The target is a VapC family toxin from a type II toxin-antitoxin system of a Chloroflexota bacterium: MTAYIDSSAILAIEFREDGYQGVLDRIGEHEDIVASNLVEAEIRAATAREQRTFNQPLHSNITWIYTNRPLTNEFDRVLRVGYLRGADLWHVAVALYASPDPSQISFITLDTRQRNVARELGFQT

The starting binder is a nanobody, numbered sequentially rather than by an antibody scheme: QVQLQESGGGLVQPGGSLRLSCAASGSNWGSAILGWYRQPPGKQREWVATITDEGRTGYADSVKGRFAISRDNAKNTVYLQMNDLKPEDTAVYYCNAFENWKFSWGQGTQVTVSS

This is the structural model for those sequences.
Amino acid sequence: MTAYIDSSAILAIEFREDGYQGVLDRIGEHEDIVASNLVEAEIRAATAREQRTFNQPLHSNITWIYTNRPLTNEFDRVLRVGYLRGADLWHVAVALYASPDPSQISFITLDTRQRNVARELGFQT
Amino acid sequence: QVQLQESGGGLVQPGGSLRLSCAASGSNWGSAILGWYRQPPGKQREWVATITDEGRTGYADSVKGRFAISRDNAKNTVYLQMNDLKPEDTAVYYCNAFENWKFSWGQGTQVTVSS
Repeated sequence: MTAYIDSSAILAIEFREDGYQGVLDRIGEHEDIVASNLVEAEIRAATAREQRTFNQPLHSNITWIYTNRPLTNEFDRVLRVGYLRGADLWHVAVALYASPDPSQISFITLDTRQRNVARELGFQT
Repeated sequence: QVQLQESGGGLVQPGGSLRLSCAASGSNWGSAILGWYRQPPGKQREWVATITDEGRTGYADSVKGRFAISRDNAKNTVYLQMNDLKPEDTAVYYCNAFENWKFSWGQGTQVTVSS
């Protein structure tokens, strides 16, 4: 129903990079695509580093999640399963914030470590 | 929103060929990633082929070497040439377009491969 998409998957689509077909397949199975507002910073940084331009508007048809409280409990849940560094941790924590029952949300990423942690938490991966 | 219509499906014997077409209306096709998917009887929809706005193609392993996707941007049309068809290729075939972080889907066309 709802899929959380992280920056690695977005970049694969935007840059037509390896793995983009898998991301397209996952998106096609969902009505709603959501992401953290951190994604814009990550995508802009990657675009600048690669000296590329966007082909599509970043904000089109992605619903942004804005948190209204600290995610201390979500961080604790994630880190009990496995280590993720800052931004990767944030994305999984925001997905938990969006739905405390991970079985109701798909987590779409091309980062293997992040995907393994999300799977252990019960997200559809 | 892109409106998509498939055509070209039908009944064909094993080893035969079909060419599917999918025409778009109502939007600019130019930056879209276009694809073909299929839903076999009683199974989930599965990816068949994709063509990017730059013309790069990708295929599912089950159809590599037998199917060819192409696009004609002047006609807002994507094609799927299907050769050496097998009973396992029996499915409803859907085209789609991915643009602006959203899919548009066609209604589907039935392909039946039966002796």

The site is largely helical. Target Ile13, Leu24, Ile27 and Ile62 offer a hydrophobic surface to the binder's CDR3, target Arg16 and Tyr20 meet CDR1 and CDR2, and target Gln21 and Asp25 face the framework. Nothing here was made or tested; all structures and outcomes are computed.

## Step 1: Asp53Leu

Asp53 in CDR2 forms a salt bridge with target Arg16. For the binder carrying Asp53Leu, predicted association is disfavored relative to the start, which remains the working design. Leucine finds no lasting contact. Binder Glu54 pairs with the arginine instead, apparently without making up the loss.

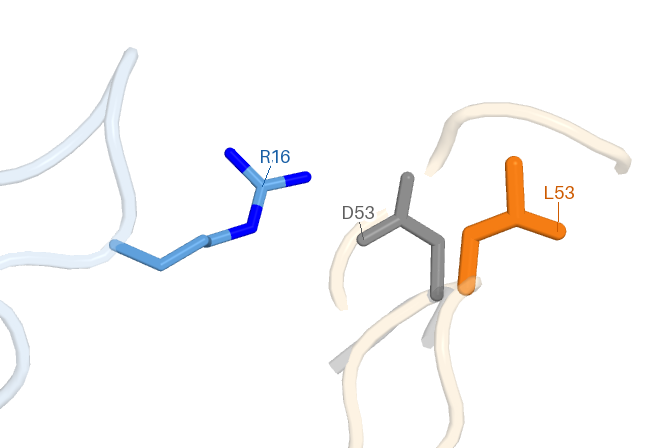
Asp53Leu beside target Arg16, with the old side chain gray, the new one orange and the target blue. These views use one predicted model apiece and draw its polar contacts as dashes; the description keeps to bonds found in a majority of the models.

## Step 2: Trp101Tyr

Trp101 in CDR3 lies against target Ile5, Ile10, Ile13, Ile27 and Ile62. The sequence containing Trp101Tyr is predicted to bind more tightly and becomes the working design. Tyrosine keeps Ile13, Ile27 and Ile62 and hydrogen-bonds to target Glu14. The gain probably comes from adding a polar partner while retaining an aromatic ring.

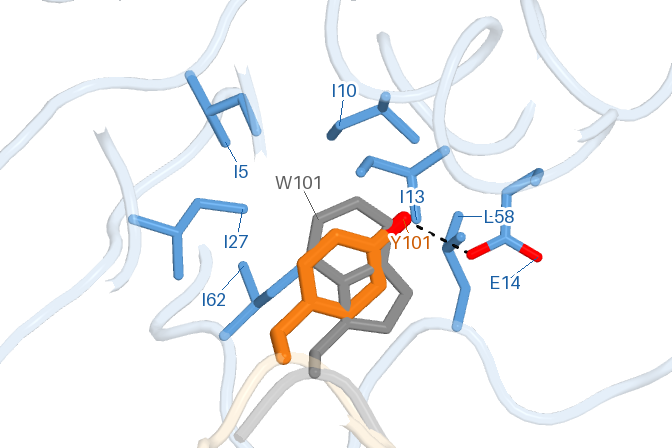
Trp101Tyr among target Ile5, Ile10, Ile13, Glu14, Ile27, Leu58 and Ile62.

## Step 3: Lys102Arg

Lys102 in CDR3 rests on target Asn61. With Lys102Arg, the binder is expected to bind much as before, so lysine stays. Arginine offers the same charge and makes the same contact.

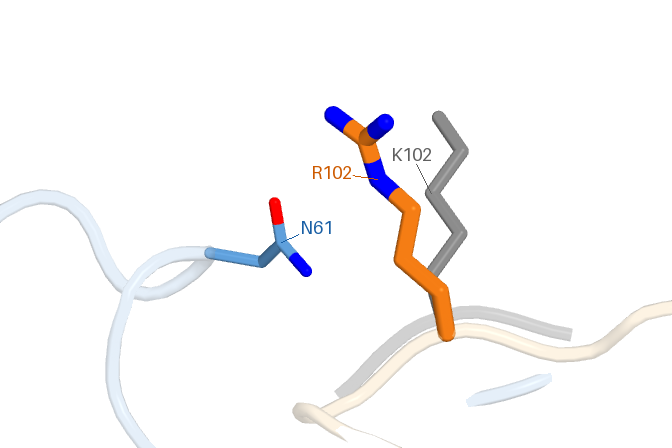
Lys102Arg beside target Asn61.

## Step 4: Phe98Leu/Asn100Ser/Tyr101Ala

In CDR3, Phe98 covers target Ile13, Leu24 and Ile27, Asn100 has a backbone hydrogen bond with target Asn61, and Tyr101 meets the target's isoleucines and Glu14. What these substitutions do is sharply reduce predicted binding, and they are dropped. The variant cannot be placed reliably on the target. Losing two aromatic rings is a plausible cause, but no single substitution can be blamed.

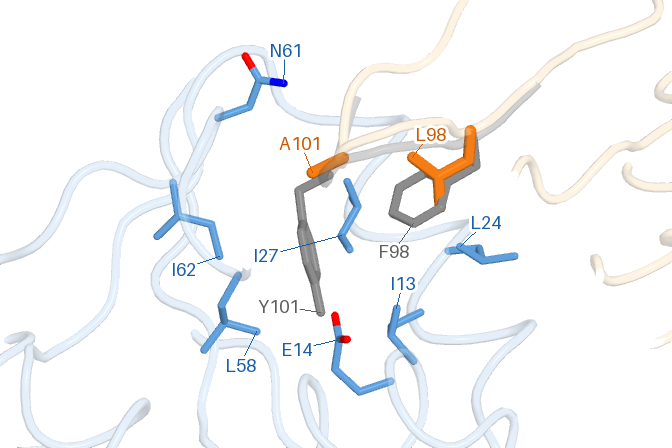
Phe98Leu and Tyr101Ala laid onto the earlier pose, near target Ile13, Glu14, Leu24, Ile27 and Ile62.

## Step 5: Ser31Met

Ser31 in CDR1 only grazes target Arg16. With Ser31Met, modelled association is on par with the working design, and serine stays. The new contact with Arg16 is a backbone hydrogen bond, suggesting that the longer side chain adds little.

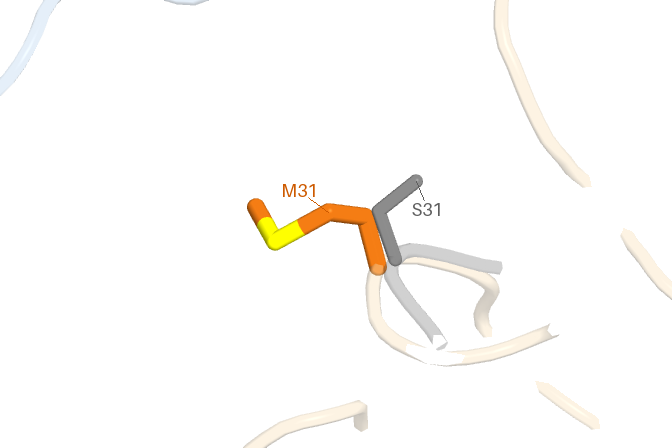
Ser31Met, with no target residue close enough to draw.

## Step 6: Tyr101Val

Binder Tyr101 touches target Ile13, Ile27 and Ile62 and hydrogen-bonds to Glu14. The sequence containing Tyr101Val is predicted to bind far more loosely and is discarded. Valine keeps only Ile62. Though hydrophobic, it seems too short to span this surface, and it has no hydroxyl for Glu14.

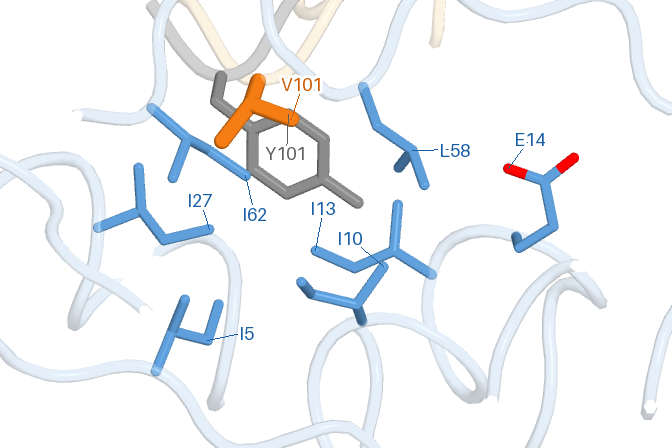
Tyr101Val among target Ile13, Glu14, Ile27, Ile62 and their neighbors.

## Step 7: Ile33Leu

Ile33 in CDR1 sits against target Arg16, Tyr20 and Leu24. With Ile33Leu, computed binding is about the same, and isoleucine stays. Leucine reaches the same residues, although binder Thr52 loses its packing against Tyr20. Either shape appears to fit.

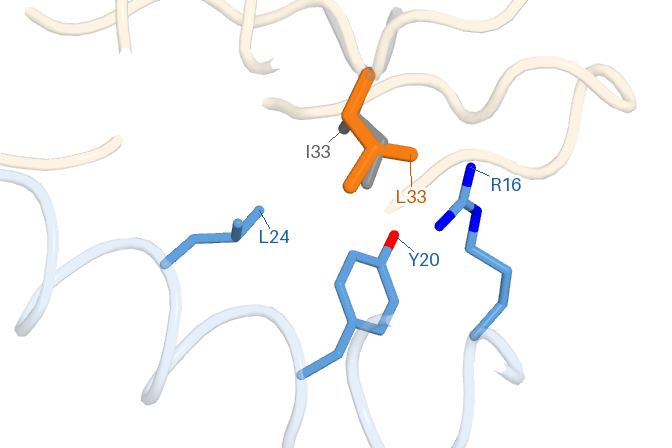
Ile33Leu against target Arg16, Tyr20 and Leu24.

## Step 8: Trp29Phe/Gly58Leu/Phe103Met

Trp29 in CDR1 and Gly58 in CDR2 have no persistent target contact, while Phe103 in CDR3 covers target Leu24, Ile27 and Gly28. Together the substitutions boost predicted binding, and all three enter the working design.

Phe29 remains uninvolved, Met103 covers the same patch, and binder Leu58 now reaches target Tyr20. Meanwhile, binder Thr52 eases off Tyr20 and binder Arg56 loses its hydrogen bond to the target Arg16 backbone. The added leucine packing may explain the gain, but its effect is not isolated.

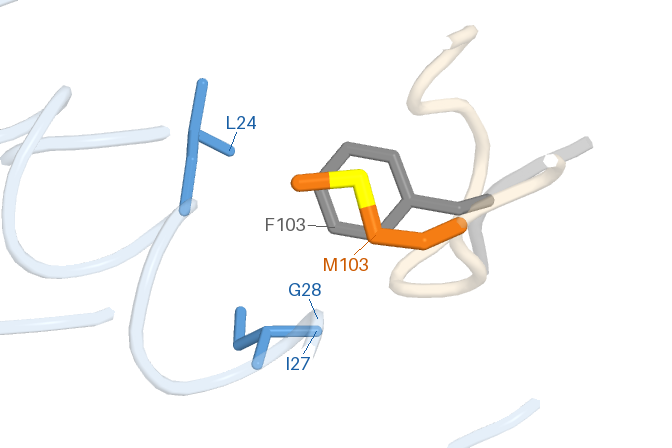
Phe103Met against target Leu24, Ile27 and Gly28.

## Step 9: Thr52Ser

Thr52 in CDR2 now just brushes target Arg16 and Tyr20. For the binder carrying Thr52Ser, predicted association roughly matches the working design, which is kept. Serine's contacts are equally faint, so the threonine methyl probably contributes little.

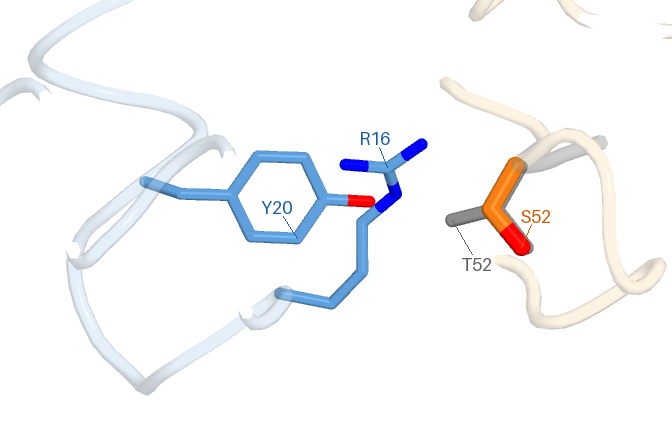
Thr52Ser near target Arg16 and Tyr20.

## Step 10: Thr52Asp

The same threonine, at the edge of target Arg16 and Tyr20, becomes aspartate. The sequence containing Thr52Asp is predicted to bind more tightly and is carried forward. Asp52 presses against Arg16 and forms a salt bridge, alongside that of binder Asp53. Since neutral serine makes little difference, charge is the likely reason.

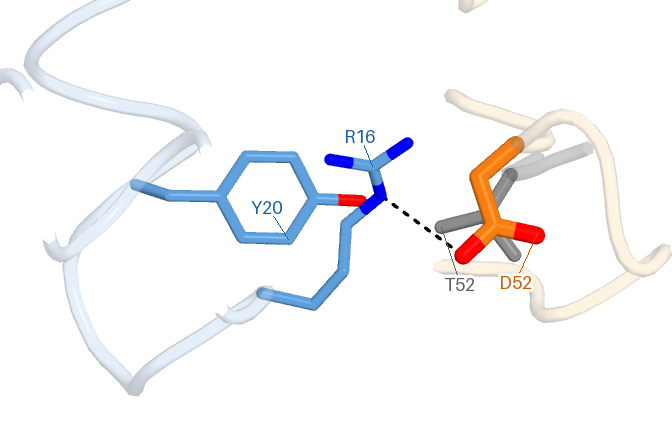
Thr52Asp near target Arg16 and Tyr20.

## Step 11: Thr50Leu

Thr50 in CDR2 hydrogen-bonds to target Gln21. With Thr50Leu, the binder is expected to bind about as well as before, and threonine stays. Leucine lies against target Tyr20 and Gln21, but the hydrogen bonds to Gln21 from binder positions 37, 47 and 50 disappear. New packing may offset the polar losses.

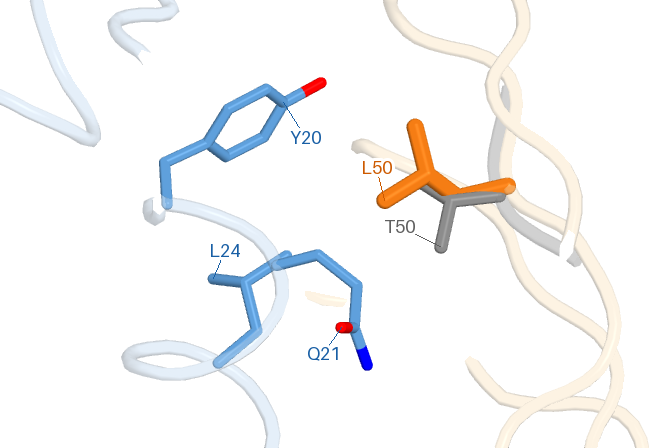
Thr50Leu near target Tyr20, Gln21 and Leu24.

## Step 12: Tyr101Glu

Binder Tyr101 now contacts target Ile5, Ile10, Ile13, Ile27, Leu58 and Ile62 and still hydrogen-bonds to Glu14. Tyr101Glu leaves predicted binding essentially as it was and is not adopted.

The pose shifts, however. Glu101 sits near the like charge of target Glu14, but forms a salt bridge with target Arg16, touches target Asn55 and Pro57, and makes a backbone-to-backbone hydrogen bond with target Leu58. Binder Ile33 and Tyr37 also rearrange their contacts. The different arrangement may compensate for the lost ring, so this is no evidence that the hydrophobic surface welcomes charge.

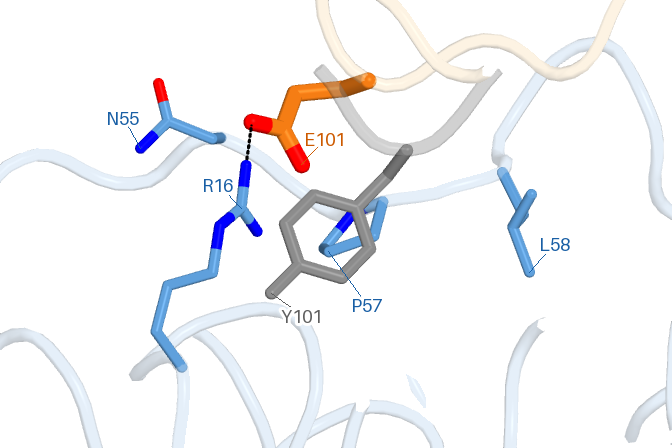
Tyr101Glu with the old binder laid onto the new pose, near target Arg16, Asn55, Pro57 and Leu58.

## Step 13: Glu99Tyr

Glu99 in CDR3 hardly reaches target Asn61. With Glu99Tyr, computed association is level with the working design, and glutamate stays. Tyrosine is just as peripheral, which probably explains the tolerance.

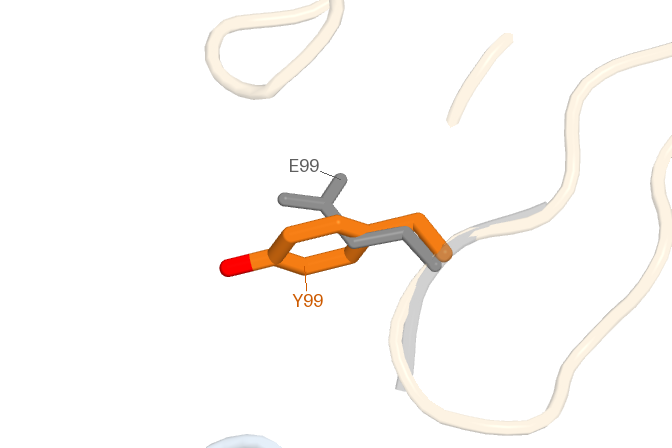
Glu99Tyr, with no target residue near enough to show.

## Step 14: Leu58Trp

Binder Leu58 leans on target Tyr20. The sequence containing Leu58Trp is predicted to bind more loosely, so leucine stays. Tryptophan reaches both Tyr20 and target Arg16, but binder Tyr37, Trp47 and Thr50 lose their hydrogen bonds to target Gln21. Its bulk may push that network out of alignment.

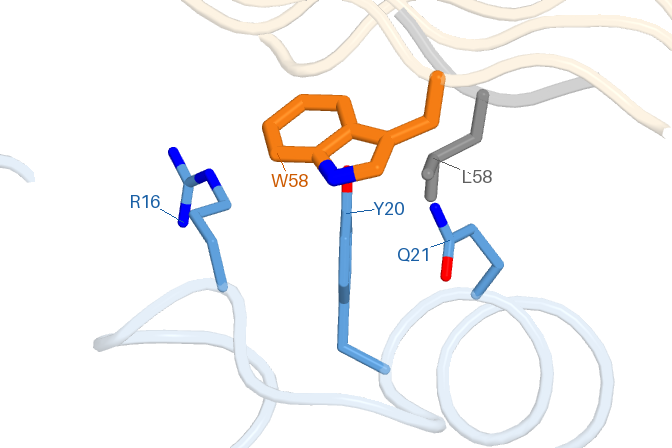
Leu58Trp near target Arg16, Tyr20 and Gln21.

## Step 15: Met103Asp

Met103 in CDR3 lies across target Leu24, Ile27 and Gly28. With Met103Asp, the binder is expected to bind far less avidly, and methionine stays. No trustworthy pose emerges, so the new contacts are unknown. This patch accepts phenylalanine and methionine, and burying a short, charged side chain there is probably costly.

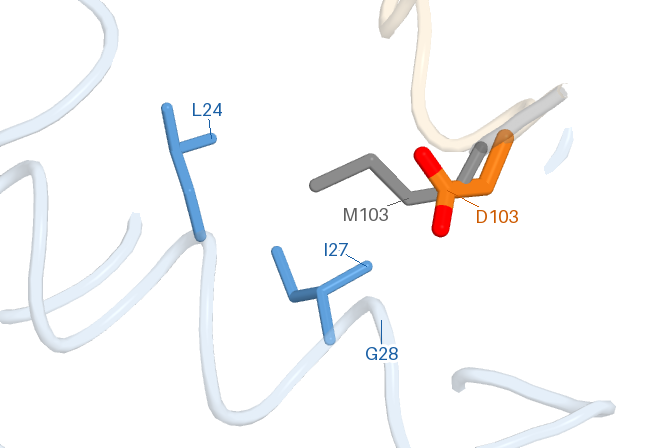
Met103Asp laid onto the earlier pose, beside target Leu24, Ile27 and Gly28.

## Step 16: Arg56Lys

Arg56 in CDR2 touches target Arg16 despite their like charges. Arg56Lys leaves modelled binding about where it was, and arginine stays. Lysine makes no stable contact, so reduced repulsion may balance lost packing.

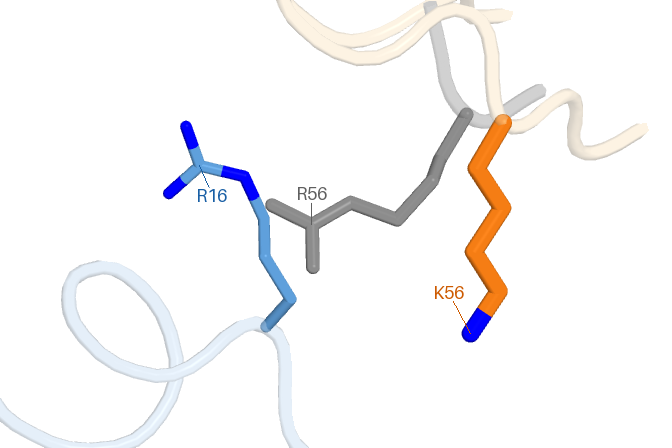
Arg56Lys near target Arg16.

## The final design and what the target favors

The best design comes from step 10 and carries Trp29Phe/Thr52Asp/Gly58Leu/Trp101Tyr/Phe103Met. Its interface is modelled with confidence, and its predicted binding is far better than the start's.

Final sequence: QVQLQESGGGLVQPGGSLRLSCAASGSNFGSAILGWYRQPPGKQREWVATIDDEGRTLYADSVKGRFAISRDNAKNTVYLQMNDLKPEDTAVYYCNAFENYKMSWGQGTQVTVSS

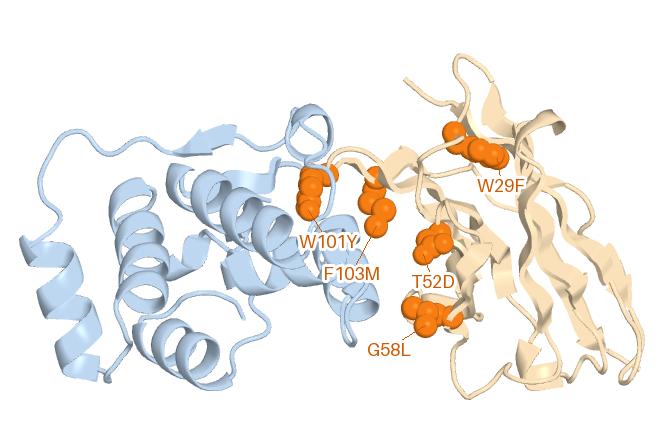
The final complex, with the target pale blue, the binder pale orange and the substituted side chains as orange spheres.

The predictions favor a CDR3 that covers the target's hydrophobic surface with sizeable side chains: Phe98, a nonpolar residue such as methionine at 103, and tyrosine at 101, which also reaches target Glu14. In CDR2 they favor aspartates at 52 and 53 around target Arg16. Binder Leu58 suits target Tyr20 while letting binder Tyr37, Trp47 and Thr50 hydrogen-bond to target Gln21.

They disfavor stripping CDR3 of its rings, a small side chain at 101, aspartate at 103, loss of the acid at 53 and tryptophan's bulk at 58. The substitutions tried at binder positions 31, 33, 50, 56, 99 and 102 make little predicted difference.